The target is a bacterial DUF861 domain-containing protein.

Target sequence: MRATRDELPILFGAEPATVRGADWEGLRAMIVSLPAGTDLAPVLKGLPNDLCPCPHWGYVLKGRIRVTYAEGEEILRAGDLFYLPPGHTPLVEEDVEFVEFSRPAEHQAVLDVVERNVAAAGAA

Starting nanobody (VHH) sequence: QVQLQESGGGSVQAGGSLRLSCVASGSTNPIFLMDWYRQAPGKQRELVAGIYYSGKTKYGDFVKGRFTISRDNAKNTVYLQMDSLKPEDTAVYYCAALKFNFATGGEKYWGHGTQVTVSS

A model of the two together, with the target as the first chain:
């Protein structure tokens, strides 16, 4: 089975910030697009230590992401294969597109929190 | 910025139906979340339904399957199909739109409201 970016359902977001993906054989396969300036830290509130607990495996197609951990940070760039262990928060420095694989239940739990935080921000 | 125009309100008898529409204008970017709220005189404003750009929906508990929200992302338009209306559904219905901005959080915009009156 295969899909292009535009064939994948939107799991979260709206253009230009989207998480598109499908659950294939127990793994969530995603193509993620995020514009420069995207900072997930405010929308991760309520997760353990206010950080993303979902491990990610992926590959950066374009752009630049700063990933902060409890004890340091790293930069992901186009051409990088990556693994993000639990306890991370990304800041997008240049418009990014990347492929990501995660476990569906762990990923969905994070998306549910992010959605609630974004919706609640509009209510304030 | 974003401007919201509700339509489709009016008067119906109990058991009747209405379809509300809300068009968002003033933004070329998609609207992340579009909601319907309602407020009866002397009551607090309460969520009726919401729909995300992804198509995911949420409903207030009092809806109990009577209302259906949908959206047309190409037109930045949200619809509320209201069936099996009761006198207690009488309220001003407000459209709300949340523009998502990761850098500054969300910005919420409100329409002027449309009256729905349900007579027994």
């Amino acid at each position: 089975m295969r899909a292009t970016r535009d064939e994948l359902p939107i799991l979260f977001g709206a253009e230009p910030a989207t998480v598109r993906g499908a659950d294939w054989e127990g793994l969530r396969a995603m193509i993620v697009s995020l514009p420069a300036g995207t900072d997930l830290a405010p929308v991760l509130k309520g997760l353990p230590n206010d950080l993303c607990p979902c491990p990610h495996w992926g590959y950066v197609l374009k752009g630049r992401i700063r990933v902060t951990y409890a004890e340091g940070e790293e930069i992901l760039r186009a051409g990088d294969l990556f693994y993000l262990p639990p306890g991370h928060t990304p800041l997008v420095e240049e418009d990014v597109e990347f492929v990501e694989f995660s476990r569906p239940a762990e990923h969905q739990a994070v998306l549910d929190v992010v959605e609630r935080n974004v919706a609640a921000a509009g209510a304030a | 910025q974003v401007q919201l125009q509700e339509s489709g309100g009016g008067s119906v008898q109990a058991g009747g139906s209405l379809r509300l529409s809300c068009v968002a204008s003033g933004s070329t970017n998609p609207i992340f979340l579009m909601d319907w709220y309602r407020q009866a005189p002397g009551k607090q404003r309460e969520l009726v339904a919401g729909i995300y750009y992804s198509g995911k929906t949420k409903y207030g508990d009092f809806v109990k399957g009577r209302f259906t929200i949908s959206r047309d992302n190409a037109k930045n338009t949200v619809y509320l199909q209201m069936d099996s209306l009761k006198p207690e559904d009488t309220a001003v219905y407000y459209c709300a739109a949340l523009k998502f901005n990761f850098a500054t959080g969300g910005e919420k915009y409100w329409g002027h409201g449309t009256q729905v009156t349900v007579s027994s």

All structures and binding outcomes described here were computed, not measured.

## Design 1: L33W

The predicted result of L33W, in the binder's CDR1 (numbered sequentially along the chain), was a large setback. L33 had rested against A119 on a target helix, whereas the tryptophan variant could not be placed reliably on the target. The indole may have been a poor fit for a space that suited leucine. The starting nanobody remained the parent sequence.

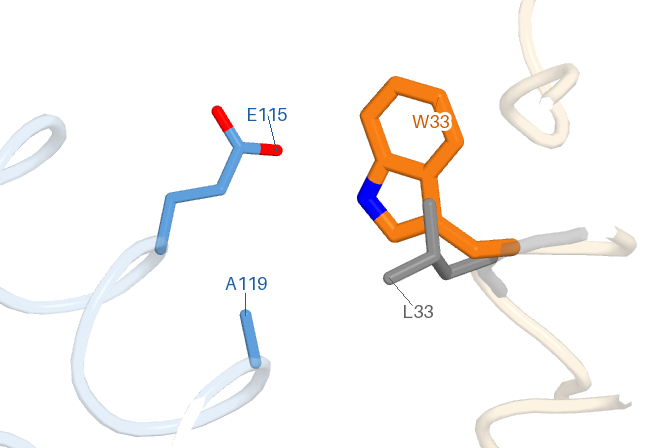
L33W beside target E115 and A119, with the old side chain gray, the new one orange and target residues blue. In every panel, a dashed line is a polar contact in that particular model; the discussion ignores those that don't recur across predictions.

## Design 2: S54T

S54T, in CDR2, seemed to hurt predicted binding and was dropped. Serine had touched target I10, but with threonine no dependable binding mode emerged. Threonine keeps the hydroxyl and adds a methyl branch, so there may have been little spare room beside this target loop.

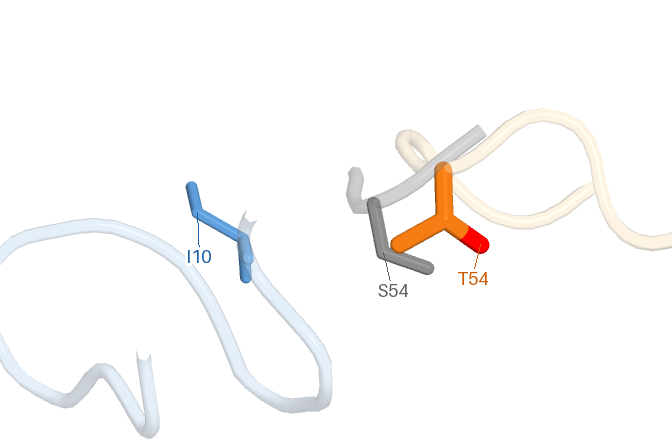
S54T next to target I10.

## Design 3: L33G

L33G was unfavorable for modelled binding. Glycine removed the side chain that had met target A119, and the binder's placement became uncertain. Since both enlarging and removing the side chain had done harm, a medium-sized one appeared to suit this position, and leucine stayed.

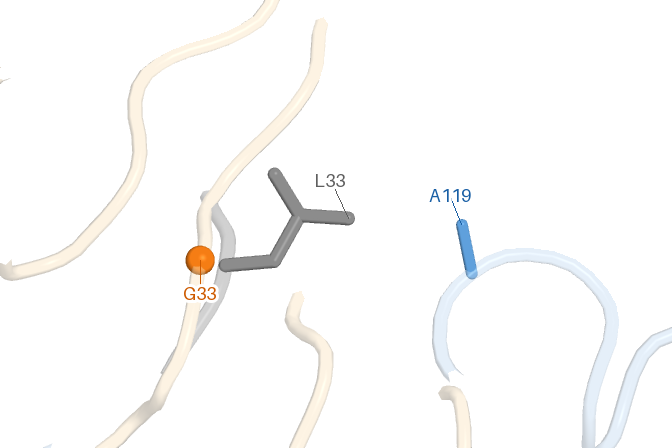
L33G opposite target A119.

## Design 4: Y53I

When Y53I was introduced into CDR2, predicted binding stayed about the same. Tyrosine had covered target I10, G13 and A14, while isoleucine reached only I10 and A14. Elsewhere, binder S54 lost target I10 and binder F100 gained target F12. These shifts may have balanced out, and the parent sequence kept Y53.

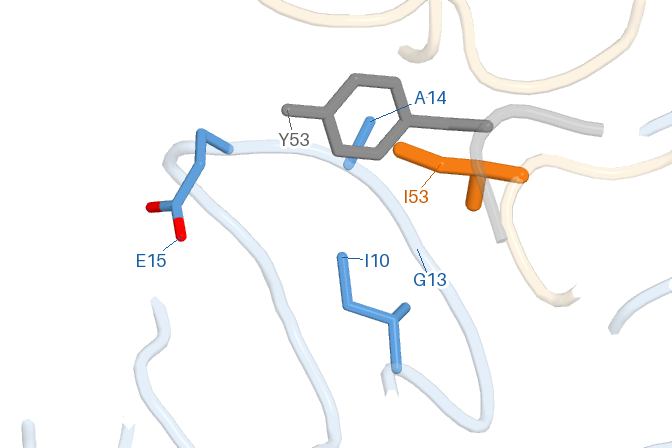
Y53I along target I10, G13, A14 and E15.

## Design 5: N29S

N29S, in CDR1, amounted to a predicted improvement and was carried forward. Neither asparagine nor serine made lasting contact with the target, so the contacts did not explain the gain. An effect on the shape of the loop was one possibility.

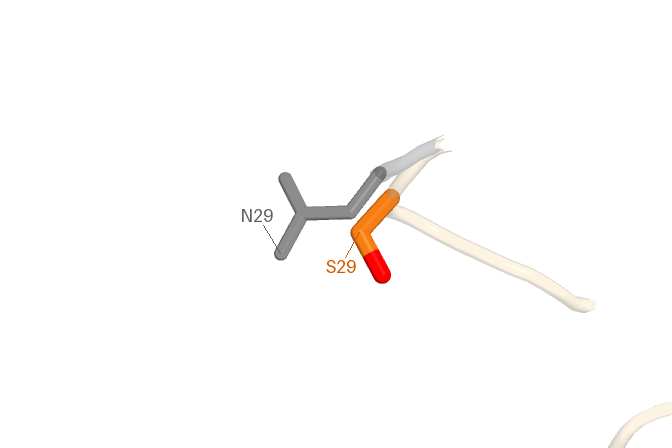
N29S, with no target residue near enough to draw.

## Design 6: F32Q

F32Q, in CDR1, appeared to damage computed binding severely and was discarded. The phenyl ring had bridged two parts of the target, F12 and G13 in a loop and V118 in a helix. With glutamine, no trustworthy complex was obtained. A polar amide was probably a poor substitute for a ring between these largely nonpolar surfaces.

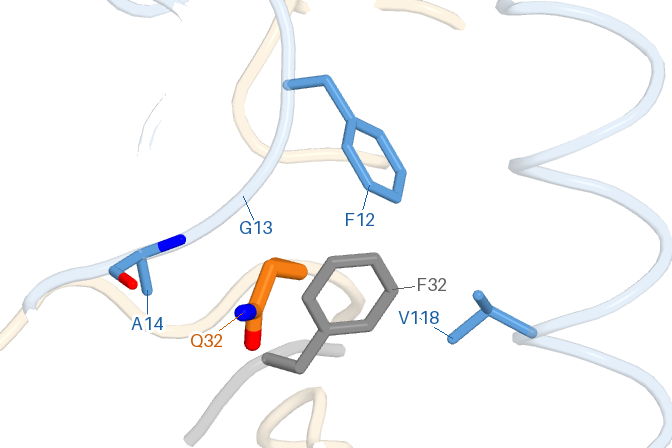
F32Q among target F12, G13, A14 and V118.

## Design 7: P30Y, Y53W and L98S

Together, P30Y, Y53W and L98S were strongly unfavorable for predicted binding, and none was kept. In the parent sequence, P30 had lain against target E15, Y53 against target I10, G13 and A14, and L98 of CDR3 against target V118. The variant had no well-defined position on the target. Added bulk at the target loop or lost hydrophobic packing at the helix could have been responsible, but the effects could not be separated.

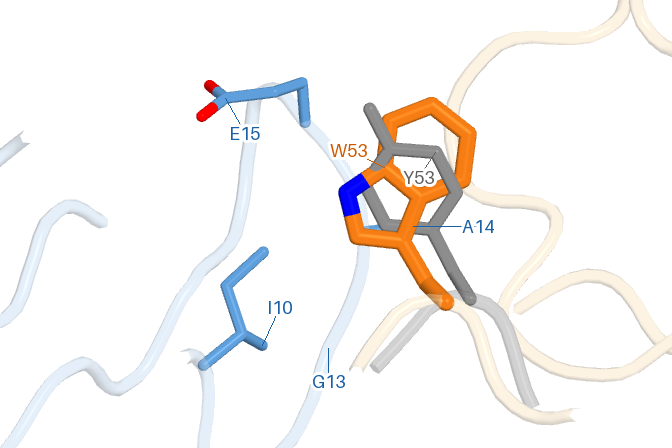
Y53W, one of the combined replacements, near target I10, G13, A14 and E15.

## Design 8: P30N

With P30N in CDR1, binding was predicted to improve. Proline had simply leaned on target E15, whereas asparagine formed a backbone-to-backbone hydrogen bond with it. Proline lacks a backbone NH and restricts chain geometry, so the benefit may have come from freeing the main chain more than from the new side chain.

Binder F32 also gained contact with target A14, Y53 with target E15, and L98 with target A119. P30N joined N29S in the parent sequence.

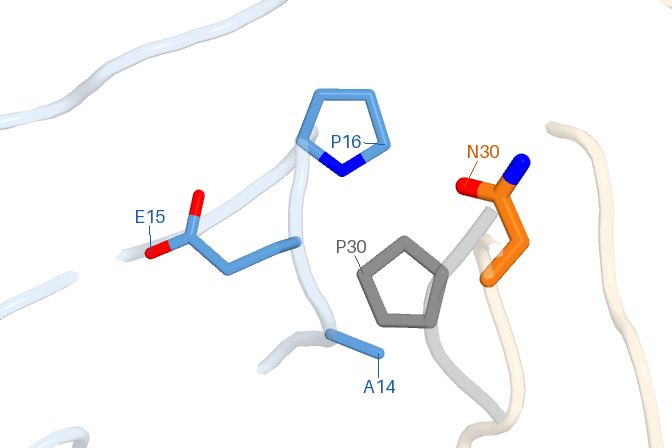
P30N beside target A14, E15 and P16, with the old binder laid onto the new pose.

## Design 9: T104S

The computed verdict on T104S, in CDR3, was a neutral change. Neither residue engaged the target consistently, which may be why losing a methyl group mattered little. The parent sequence was left as it was.

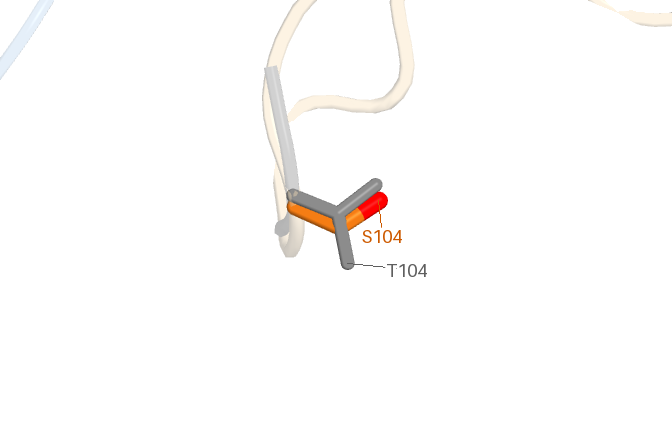
T104S, with no target residue close enough to show.

## Design 10: L98Y

L98Y seemed to weaken modelled binding and was not adopted. Leucine had sat against target V118 and A119. Tyrosine kept both, reached target G122 and hydrogen-bonded to the backbone of V118 and G122, while binder F32 lost target A14. The added contacts therefore did not account for the outcome. Perhaps the larger ring shifted the binder, or burying its hydroxyl cost more than the hydrogen bonds returned.

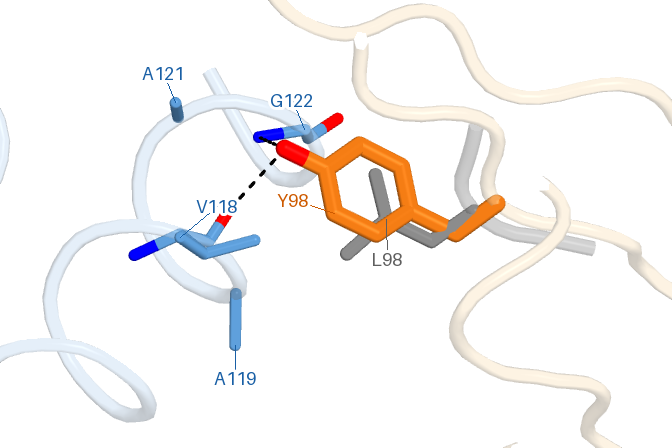
L98Y against target V118, A119, A121 and G122.

## Design 11: F32L, Y52W and F102L

The combination of F32L, Y52W and F102L was unfavorable for predicted binding and was set aside. In CDR3, F102 had spread across target F12, A17, T38, L40, V43 and V118, a mostly hydrophobic patch of which leucine retained only T38. Binder L32 held the target loop but lost V118. In CDR2, W52 kept tyrosine's contact with target E115 and added V118 and A119.

Binder Y53, L98 and F100 also lost target E15, A119 and A121, respectively. Shrinking two aromatic side chains plausibly outweighed the tryptophan's extra reach, although this design isolated no single replacement.

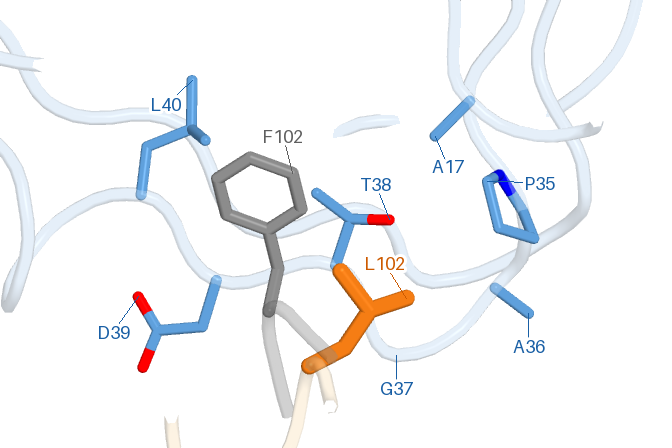
F102L, one of the combined replacements, near target A17 and the stretch from P35 to L40.

## Design 12: F32Q, S54L and G106L

When F32Q, S54L and G106L were introduced together, predicted binding weakened sharply, and the parent sequence stood. F32 had linked the target's F12–A14 loop segment to V118, S54 had met target I10, and G106 in CDR3 had only grazed target A121. The variant's placement was too uncertain to assign contacts. F32Q had been very damaging alone and might have sufficed here, leaving the roles of the other two unclear.

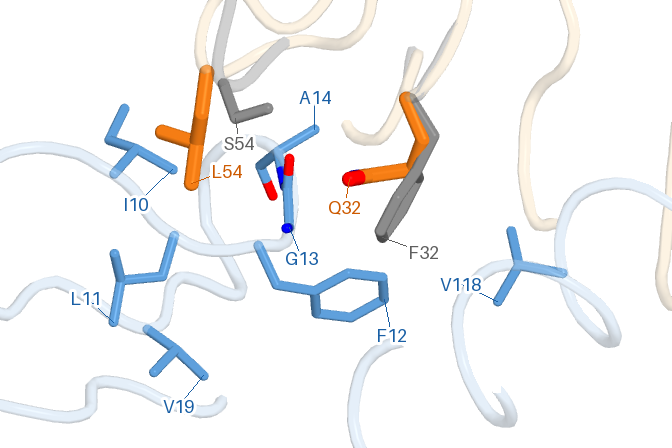
F32Q and S54L near target I10 to A14, V19 and V118, with the variant laid onto the earlier design's pose.

## Design 13: F32L

On its own, F32L was a predicted setback. Leucine still reached target F12, G13 and V118 but lost A14. Binder L98, F100 and F102 also parted from target A119, A121 and V118, respectively. Hydrophobicity alone thus seemed insufficient, and the flat ring may have helped seat CDR3 against the helix. F32 was retained.

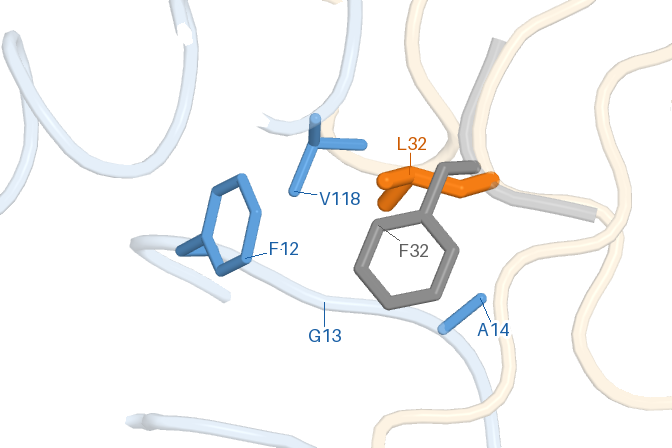
F32L among target F12, G13, A14 and V118.

## Design 14: G55Q, F100Y and T104S

G55Q, F100Y and T104S together appeared to help computed binding, and all three entered the parent sequence. Y100 touched target V43, V118 and A121, just as phenylalanine had. Binder positions 55 and 104 had no persistent target contact before or after, while F32 exchanged target A14 for E15.

These contacts offered no clear explanation. T104S had been neutral alone, which hinted at G55Q, F100Y or a joint effect, but no replacement could be credited individually.

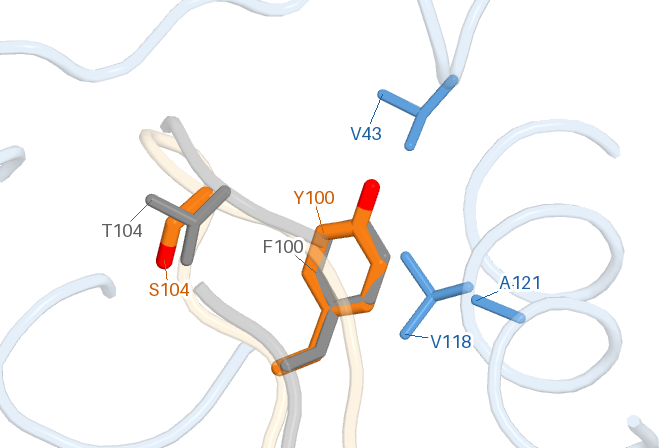
F100Y and T104S, shown with target V43, V118 and A121.

## Design 15: L98T

L98T was unfavorable for modelled binding and was not kept. Leucine had fitted against target V118, A119 and G122, but the shorter, more polar threonine only brushed V118, A119 and A121. Binder F32 traded target E115 for A14, L33 gained target A119, and K56 gained a salt bridge to target D112. These additions apparently did not make up for looser packing on the helix.

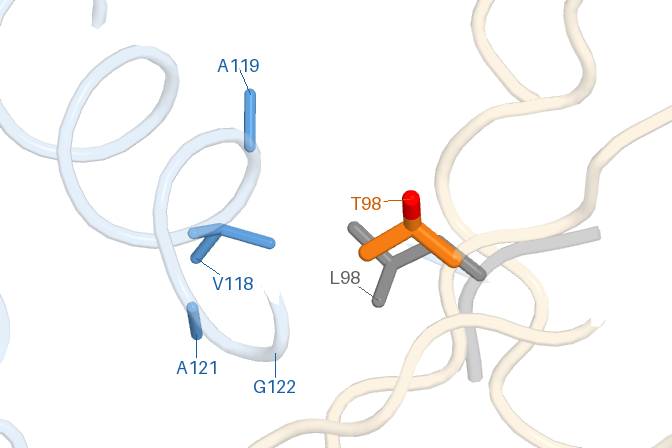
L98T facing target V118, A119, A121 and G122.

## The resulting sequence and the target's preferences

The best binder overall was design 14, which carried N29S, P30N, G55Q, F100Y and T104S. It was predicted to bind far better than the starting nanobody, and its interface was modelled with confidence.

Final sequence: QVQLQESGGGSVQAGGSLRLSCVASGSTSNIFLMDWYRQAPGKQRELVAGIYYSQKTKYGDFVKGRFTISRDNAKNTVYLQMDSLKPEDTAVYYCAALKYNFASGGEKYWGHGTQVTVSS

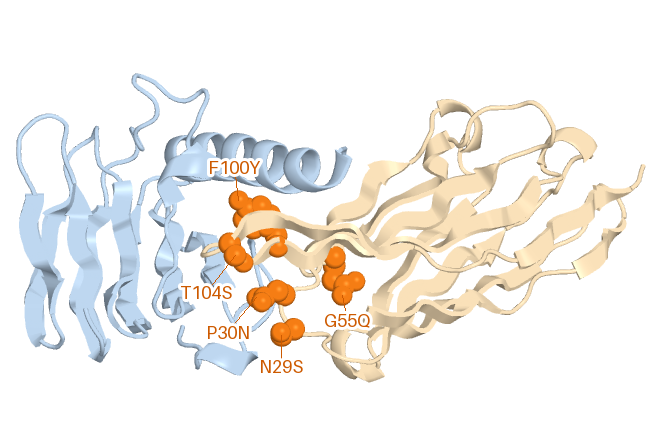
The final complex, with the target pale blue, the binder pale orange and side chains that differ from the start as orange spheres.

The predictions favored a binder that spanned the target's I10–A17 loop and its helix around V118 with mostly hydrophobic side chains. Phenylalanine at binder position 32 joined the two surfaces, and leucine at 98 suited the helix better than tyrosine or threonine. Aromatic residues at 100 and 102 covered the patch around target V43 and V118, though neither was replaced alone. Position 53 accepted tyrosine or isoleucine, and Y52 rested on target E115.

Polar contacts complemented this packing. Binder N30 and F102 made backbone hydrogen bonds with target E15 and D39, respectively, and K56 formed a salt bridge with target E115. The predictions preferred asparagine to proline at 30 and, away from direct contact, serine to asparagine at 29.

They argued against glutamine or leucine at 32, tryptophan or glycine in place of L33, and even the small step from serine to threonine at 54. Overall, they appeared to reward a side chain's fit more than extra bulk or additional contacts.